Target, histone H1 from Agaricomycetidae: MTAPKKNSATTSKAKTTSGKSHAASHPSWIDMIKECIASHPDDARTGVSRPAIKKFVESKYKIDVNASTNSQLNRAITSGSEKKIFVLPKGPSGKVKLAPKVSHDAAKEVSR

Starting antibody Fv, heavy and light variable domains: VH: QVQLQESGPGLVAPSQSLSITCTVSGFSLTDYGVNWVRQPPGKGLEWLGMIWSGGTTYYNSALKSRLSISKDNSKSQVFLKMNSLHTDDTARYYCARGMYPGMDYWGQGTTLTVSS VL: DIVLTQSPASLSASVGETVTITCRASGNVNQFLAWYQQKQGKSPQLLVYYASRLADGVPSRFSGSGSGTQYSLKINSLQPEDFGSYYCQHYFPYPYTFGGGTKLEIK

Structure prediction before any mutation:
């Protein structure tokens, strides 16, 4: 077939741009963890615990805490640490801090 | 250096649609969310909505039925669309980076006038 | 939706005075409250986040405080560059909202 003419498959493109991500009930797990850490400034130096993260997402985003969501949380912490978004000063099972990621951010350069 | 710049049509007739583009530089849209905020002449700030780095969106409750926010990470652009414009939508429209710590970088804004 | 009520709506003060602007939330915002300064004809600038943390480059004469539904911005020893409008904004429950603003004018 030398003429792959697509004449009626336009609905999938519209749905892609119109926001399947807009209908999601919550941000990515990495984004929610970032938000949770910012929500606990008294813990910012030592990090936030996984129970604190679970409580935060349950409260703000109504996410049920179960085996599936625990797996998603742990995967996001691992992935975020590999991407240098998070640091875990006490090791892989420990509390989670934000890494100093935005060092070239003009706001960070001046104040911190 | 971090910059955001809005561009839009300037003048639009009532009942038409608005599309404003926020072009960002100095950071990646895969790392930061972007907020939209407007300010009518001589009035205060009104939050319109935001898109997280992962693509999830949230909207002002009163305007949600008329608003759509989307982005193109590869072009470093965030888009605001608003349908069914009223003269009350006349304002300066800003995009701003942030979530935490707040909205730390703002564009200069672009003025929209809705007039027949 | 959370309504933020700022008071006063406008305020006149002299250089060297100390002023306090308040922001009352209709519900708990869990210290996810920011303060912005907007000078005439300019974009807003972040002053304070998480109720009490100063943004980069903000002079220490600014301080934020509060918890729950009651928040304040205090400006010690006003300088000429501090005159303009001030807005509180919360970022905990969606949707985010701004206060109505406080215009700070030179007396």
């Amino acid at each position: 077939m030398t003429a792959p003419k697509k004449n009626s498959a336009t609905t999938s493109k519209a749905k892609t741009t119109s926001g399947k991500s807009h209908a999601a009930s919550h941000p990515s797990w990495i984004d929610m963890i970032k938000e949770c850490i910012a929500s606990h400034p008294d813990d910012a130096r030592t990090g936030v615990s996984r129970p604190a993260i679970k409580k935060f997402v349950e409260s703000k985003y109504k996410i049920d805490v179960n085996a599936s969501t625990n797996s998603q949380l742990n995967r996001a912490i691992t992935s975020g640490s590999e991407k240098k978004i998070f640091v875990l000063p006490k090791g892989p099972s420990g509390k989670v801090k934000l890494a100093p990621k935005v060092s070239h951010d003009a706001a960070k350069e001046v104040s911190r | 250096q971090v910059q955001l710049q809005e561009s839009g049509p300037g003048l639009v007739a009532p009942s038409q649609s608005l599309s404003i583009t926020c072009t960002v530089s100095g950071f990646s849209l895969t790392d930061y969310g972007v907020n939209w905020v407007r300010q009518p002449p001589g009035k205060g700030l009104e939050w319109l909505g935001m898109i997280w780095s992962g693509g999830t969106t949230y909207y002002n409750s009163a305007l949600k039925s008329r608003l759509s926010i989307s982005k193109d990470n590869s072009k470093s652009q965030v888009f605001l669309k608003m349908n069914s414009l009223h003269t009350d939508d006349t304002a300066r429209y800003y995009c701003a980076r942030g979530m935490y710590p707040g909205m730390d970088y703002w564009g200069q804004g672009t003025t929209l006038t809705v007039s027949s | 939706d959370i309504v933020l009520t700022q008071s006063p709506a406008s305020l006149s003060a002299s250089v060297g005075e100390t002023v306090t602007i308040t922001c009352r939330a209709s519900g708990n915002v869990n210290q996810f409250l920011a303060w912005y300064q907007q000078k005439q004809g300019k974009s807003p600038q972040l002053l304070v986040y998480y109720a009490s943390r100063l943004a980069d480059g903000v002079p220490s004469r600014f301080s934020g405080s509060g918890s729950g539904t009651q928040y304040s911005l205090k400006i010690n020893s006003l300088q000429p560059e501090d005159f303009g409008s001030y807005y509180c904004q919360h970022y905990f429950p969606y949707p985010y909202t701004f206060g109505g603003g406080t215009k700070l004018e030179i007396k």

The site spans two helical stretches of the target, Asp31 to Ser39 and Phe56 to Tyr61, and nearby loops. Binder residues are labelled heavy or light and numbered sequentially along each chain. Every structure and statement about binding here comes from computation, with no experiment behind it.

At the start, heavy CDR-H2 covers target Ser25 to Pro27 and hydrogen-bonds to target Asp31. Heavy Trp52 and Tyr100 lie against the first helical stretch, while the light chain meets target Ser39, Pro41, Lys60 and Tyr61. Each mutant is built on, and compared with, the best design so far, called the template.

## Mutant 1

With heavy Thr57Ala + light Asn30Asp + light Tyr96Phe, predicted affinity falls sharply. No reliable pose emerges. Heavy Thr57 and light Asn30 have no stable target contact in the template, and light Tyr96 only grazes target Lys60, so the contacts do little to explain the loss.

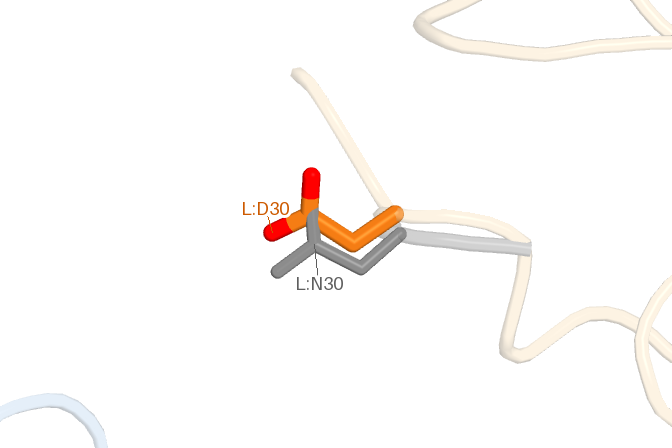
Light Asn30Asp laid onto the template's pose, old side chain gray and new orange, with no target residue (blue in these close-ups) near enough to draw. Here and below, any dashes link polar atoms that lie close in one sampled model; the text follows the consensus of the predictions, so the two can differ.

## Mutant 2

For light Asp56Phe + light Tyr94Glu, the prediction is a steep decline from the template. The complex cannot be placed with confidence. Light Asp56 only brushes target Lys108, whereas light Tyr94 rests on target Lys60 and Tyr61 and hydrogen-bonds to the latter. Losing that ring is the likelier cause, even though glutamate could in principle pair with the lysine.

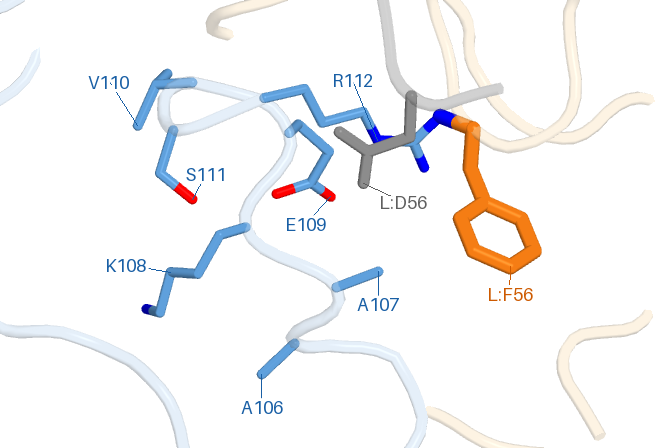
Light Asp56Phe with target Ala106 to Arg112.

## Mutant 3

The mutation heavy Met99Tyr leaves predicted binding about unchanged. In CDR-H3, the methionine has no lasting target contact, and the tyrosine just reaches target Ala38 in a shifted pose. The ring seems to fit without adding much. The starting design remains the template.

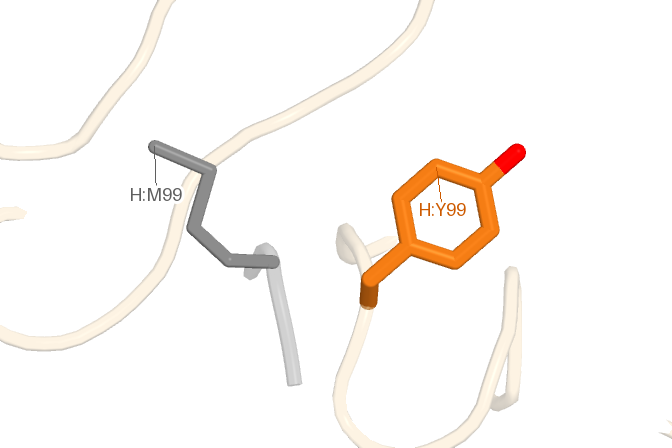
Heavy Met99Tyr, with no target residue close enough to show.

## Mutant 4

With heavy Ser53Thr + heavy Thr56Ser, expected affinity drops a long way. No dependable pose is found. In the template, heavy Ser53 hydrogen-bonds to target Asp31, while heavy Thr56 bonds to the backbone of target His26 and lies against His26 and Pro27. Both hydroxyls survive, so adding a methyl group at 53 or removing one at 56 may spoil a close fit.

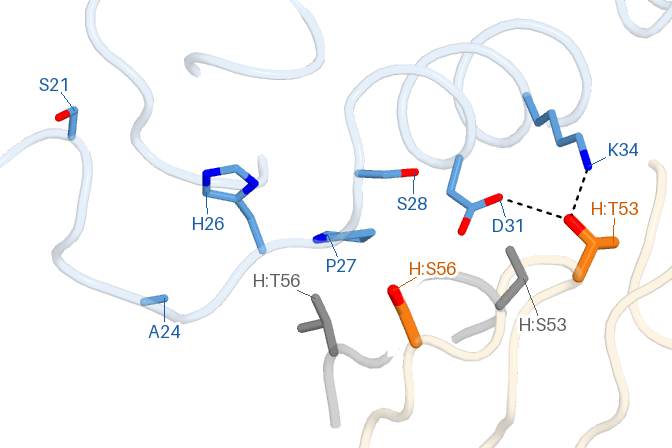
Heavy Ser53Thr and Thr56Ser among target residues including His26, Pro27, Asp31 and Lys34.

## Mutant 5

Heavy Thr56Ser + light Arg53Lys + light Tyr96Phe brings a large decline in predicted affinity. Again the pose is unresolved. Serine offers less surface to target Pro27, lysine lacks the flat guanidinium of the arginine that meets target Pro41, and phenylalanine removes a hydroxyl near target Lys60. Two of these mutations appear in earlier steep losses, but neither has been separated from its companions.

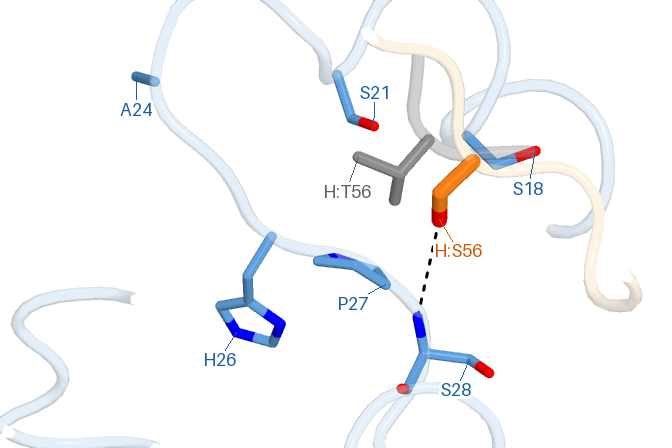
Heavy Thr56Ser beside target Ala24, His26, Pro27 and Ser28.

## Mutant 6

For heavy Thr56Trp + light Tyr94Gln, binding is predicted to be much weaker. The model settles on no trustworthy pose. Tryptophan could crowd target His26 and Pro27, where threonine fits, and glutamine cannot supply the aromatic face that light Tyr94 presents to target Lys60 and Tyr61. Either might be enough.

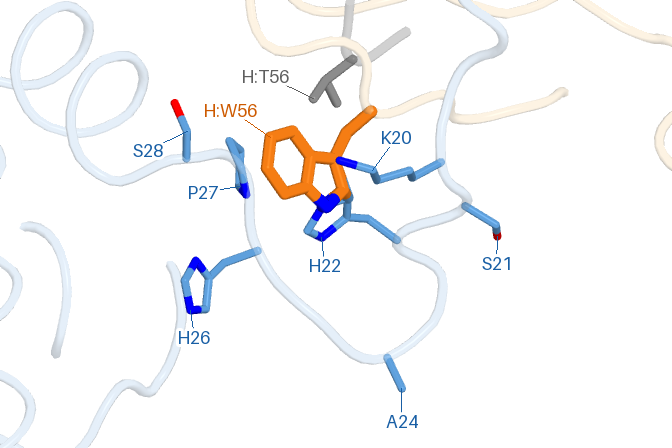
Heavy Thr56Trp near target His22, His26 and Pro27.

## Mutant 7

With light Asp56Met, predicted affinity stays about where it was. The faint contact with target Lys108 disappears, and as the pose moves, heavy Tyr58 loses its hydrogen bond to the target Ser25 backbone. Neither seems essential, which points further toward light Tyr94Glu as the trouble in mutant 2.

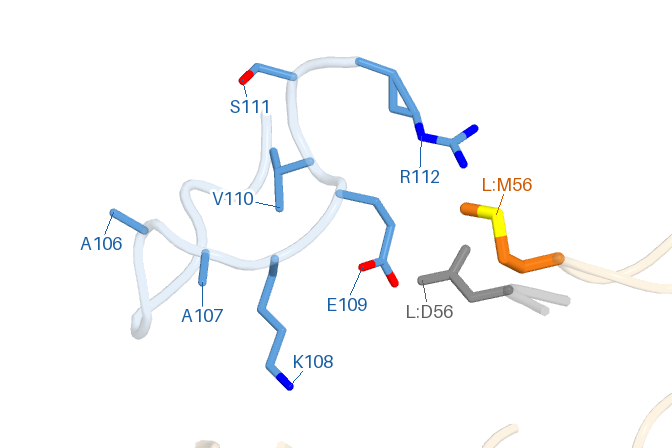
Light Asp56Met with target Ala106 to Arg112.

## Mutant 8

Heavy Asp104Glu gives no real departure from the template in predicted affinity. The pose shifts, but neither acid holds a contact with the target. Lengthening this CDR-H3 side chain by one carbon, with the same charge, appears to matter little.

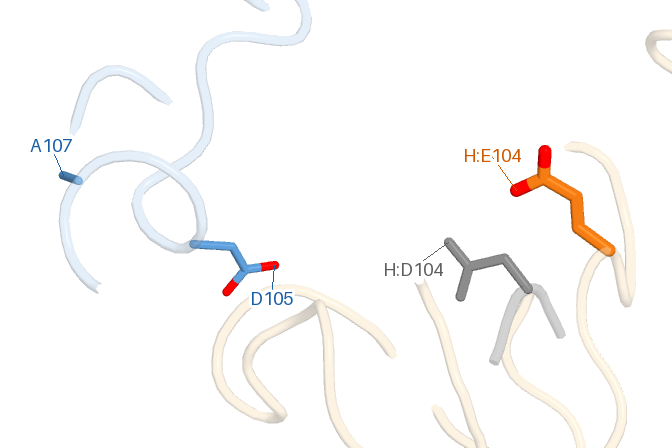
Heavy Asp104Glu near target Asp105 and Ala107.

## Mutant 9

The pair heavy Gly55Ser + light Asp56Arg leaves computed binding essentially unchanged. Neither new side chain engages the target. In the adjusted pose, heavy Ser53 gains a hydrogen bond to target Lys34, and heavy Tyr58 trades the backbone of target Ser25 for that of His26. The template is still the starting design.

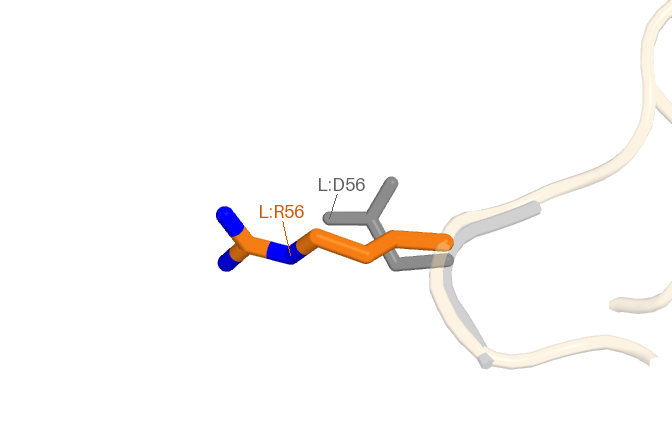
Light Asp56Arg, with the template laid onto the new pose and no target residue within drawing range.

## Mutant 10

With heavy Tyr32Ser + light Tyr94Leu, predicted affinity falls steeply. There is no credible pose to inspect. Heavy Tyr32 has no regular target contact, though it could support its own loop. Leucine at light 94 is hydrophobic but cannot hydrogen-bond to target Tyr61. Acidic, polar and aliphatic replacements there have now all accompanied large losses, suggesting that the tyrosine itself matters.

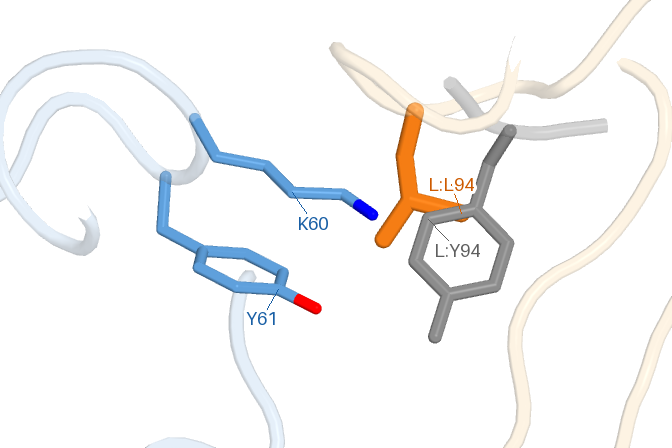
Light Tyr94Leu beside target Lys60 and Tyr61.

## Mutant 11

Heavy Thr57Ile is predicted to improve on the template. Neither residue makes a persistent target contact, and the shifted pose lacks the bond from heavy Tyr58 to target Ser25, so the contacts do not explain the gain. Isoleucine keeps threonine's branching with more hydrophobic bulk and may help shape CDR-H2. This mutant becomes the template.

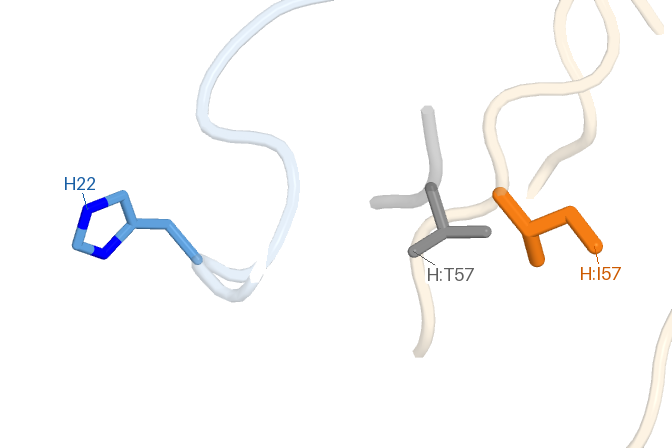
Heavy Thr57Ile near target His22.

## Mutant 12

For heavy Met99Tyr + light Phe92Tyr, predicted binding is weakened. Heavy 99 swaps a glancing contact with target Glu35 for one with target Leu98. Light Phe92 lies against target Lys60 and Lys62, while the tyrosine keeps Lys60, bonds to its backbone and loses Lys62. Since heavy Met99Tyr was neutral on the earlier template, suspicion falls on light 92, where the new hydrogen bond may not repay the lost packing.

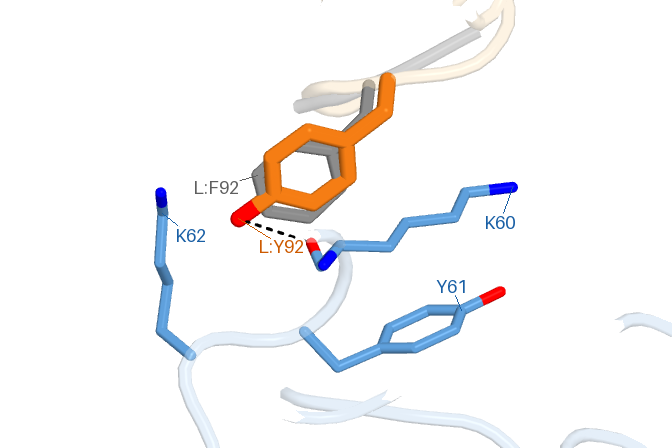
Light Phe92Tyr with target Lys60, Tyr61 and Lys62.

## Mutant 13

With heavy Gly33Thr + heavy Met99Tyr + light Tyr91His, predicted affinity rises. Heavy Tyr99 now presses against target Lys34 and Leu98, where methionine only skimmed target Glu35. Heavy 33 stays out of contact, and light 91 keeps its backbone hydrogen bond to target Lys60. The new pose also restores light Tyr94's packing on target Lys60 and Tyr61 and its bond to Tyr61.

Heavy Met99Tyr brought no gain in two earlier mutants, so the benefit may depend on the combination. All three mutations enter the template.

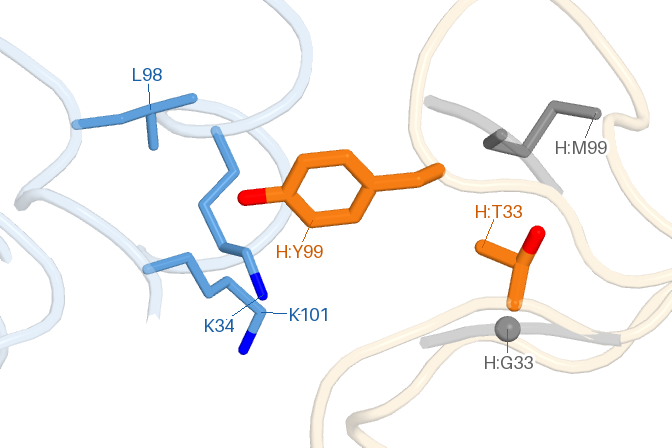
Heavy Met99Tyr and Gly33Thr with target Lys34, Leu98 and Lys101, the template laid onto the new pose.

## Mutant 14

Light Tyr96Phe produces a predicted decline from the template. Here light Tyr96 hydrogen-bonds to target Lys60, while phenylalanine loses touch with the target. As the pose moves, light Tyr94 loses its packing on target Lys60 and its bond to Tyr61, and heavy Tyr99 leaves target Leu98. One hydroxyl thus seems to steady the wider interface, and its removal may have contributed in mutants 1 and 5.

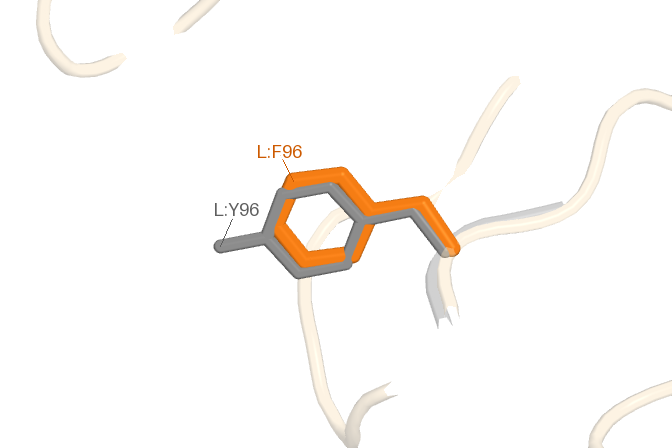
Light Tyr96Phe, with the template laid onto the new pose and no target residue near enough to appear.

## Mutant 15

For heavy Phe27Asn + heavy Asp31Val + heavy Thr56Met, binding is expected to weaken. Heavy 31 exchanges a backbone hydrogen bond to target Lys34 for packing against target Val102. Heavy Met56 touches target His26 as well as Pro27, which threonine already reaches. Heavy 27 contacts the target in neither form, but its ring may brace CDR-H1. The cost could lie in that loop, though the three effects cannot be separated.

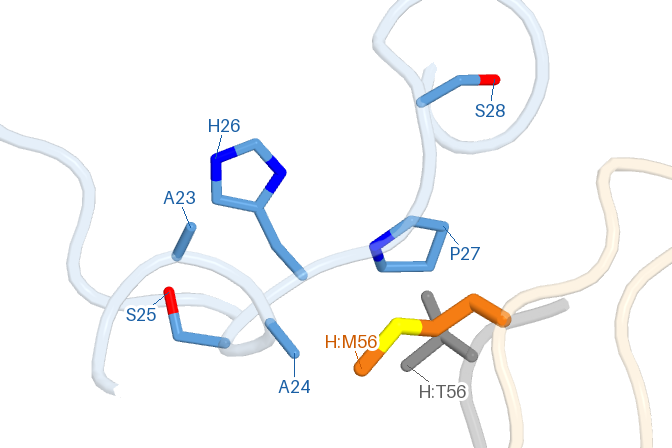
Heavy Thr56Met along target Ala23 to Ser28.

## Mutant 16

With heavy Tyr58Phe + light Pro93Ile, predicted affinity holds roughly level. Heavy 58 gives up its bond to the target Ser25 backbone and spreads its packing from Pro27 to Ser25 and His26. Light Ile93 grazes target Lys60, which proline does not. Meanwhile, light Tyr50 leaves target Pro41, and light Tyr94 loses its Lys60 contact and Tyr61 bond. Gains and losses may cancel, and mutant 13 remains the template.

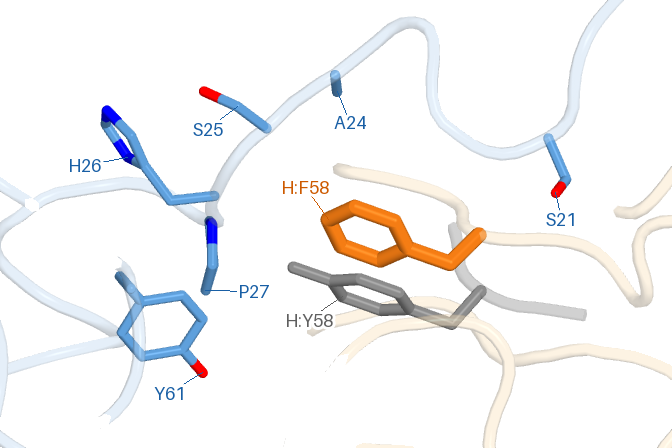
Heavy Tyr58Phe with target residues including Ser25, His26, Pro27 and Tyr61.

## Mutant 17

Heavy Tyr100Thr shows no clear departure from the template in predicted affinity. Tyrosine rests on target Ala38, and the smaller threonine meets neighbouring Ser39 in a shifted pose. A large ring appears dispensable here, but the template keeps its tyrosine.

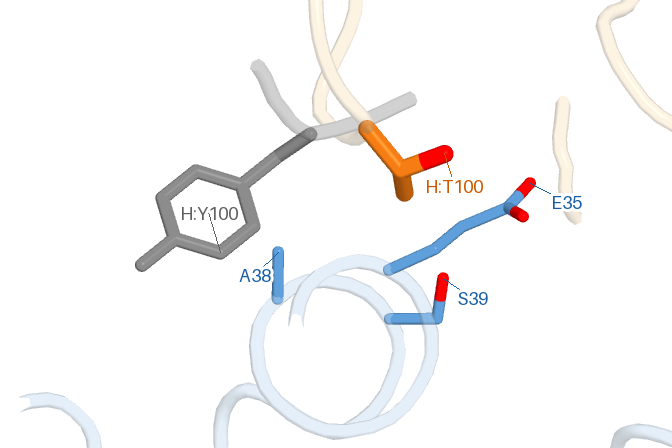
Heavy Tyr100Thr with target Glu35, Ala38 and Ser39, the template laid onto the new pose.

## Mutant 18

For heavy Tyr58Phe + heavy Gly102Ile, predicted binding is improved. Heavy Phe58 again trades the hydrogen bond for packing across target Ser25, His26 and Pro27. Heavy 102 has no stable contact before or after, though replacing glycine may stiffen CDR-H3. In the altered pose, light Tyr50 gains target Ala38, while heavy Tyr99 loses target Leu98 and light Tyr94 loses target Lys60. Neither mutation is tested alone, so the credit stays with the pair, and both are kept.

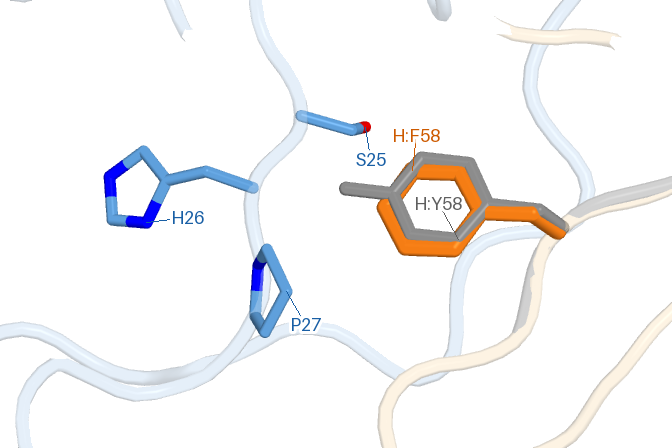
Heavy Tyr58Phe with target Ser25, His26 and Pro27, the template laid onto the new pose.

## The resulting design

Mutant 18 is the best design overall: VH: QVQLQESGPGLVAPSQSLSITCTVSGFSLTDYTVNWVRQPPGKGLEWLGMIWSGGTIFYNSALKSRLSISKDNSKSQVFLKMNSLHTDDTARYYCARGYYPIMDYWGQGTTLTVSS VL: DIVLTQSPASLSASVGETVTITCRASGNVNQFLAWYQQKQGKSPQLLVYYASRLADGVPSRFSGSGSGTQYSLKINSLQPEDFGSYYCQHHFPYPYTFGGGTKLEIK

It carries heavy Gly33Thr + Thr57Ile + Tyr58Phe + Met99Tyr + Gly102Ile and light Tyr91His. Its interface is modelled with confidence, and it is predicted to bind far better than the start.

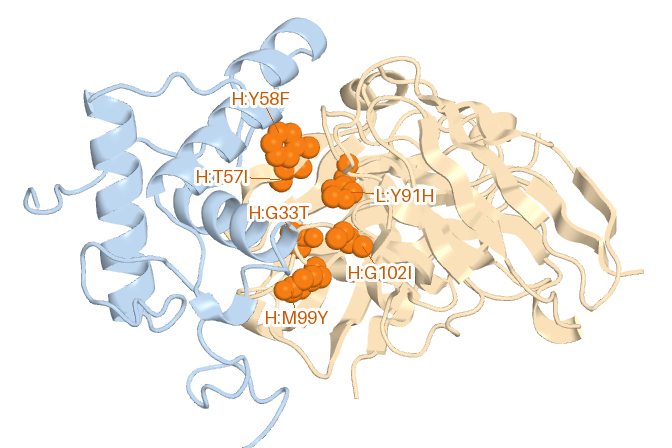
The final complex, target pale blue and binder pale orange, with side chains that differ from the start as orange spheres.

## What the target asks of a binder

Around target Pro27 and Asp31, the predictions favor a close-fitting CDR-H2. Heavy Trp52 and Phe58 supply aromatic packing, heavy Ser53 and the Gly54 backbone hydrogen-bond to target Asp31, and heavy Thr56 rests on Pro27. Every mutant altering heavy 53 or 56 fares worse, although always with other changes.

At target Lys60 and Tyr61, they favor an aromatic CDR-L3, with phenylalanine at light 92, tyrosine at light 94 and the hydroxyl of light Tyr96. The light His91 backbone adds a bond to Lys60.

Between these patches, heavy Tyr99 and Tyr100 and light Phe32 and Tyr50 cover target Lys34 to Ser39, with threonine tolerated at heavy 100. Light Arg53 forms a salt bridge with target Asp42. Away from direct contact, isoleucine is favored at heavy 57 and accompanies a gain at heavy 102, while changes at light 56 mostly make little difference.

The predictions argue against replacing light Tyr94, removing the light Tyr96 hydroxyl or resizing heavy Thr56, and against assuming that an extra hydrogen bond means tighter binding.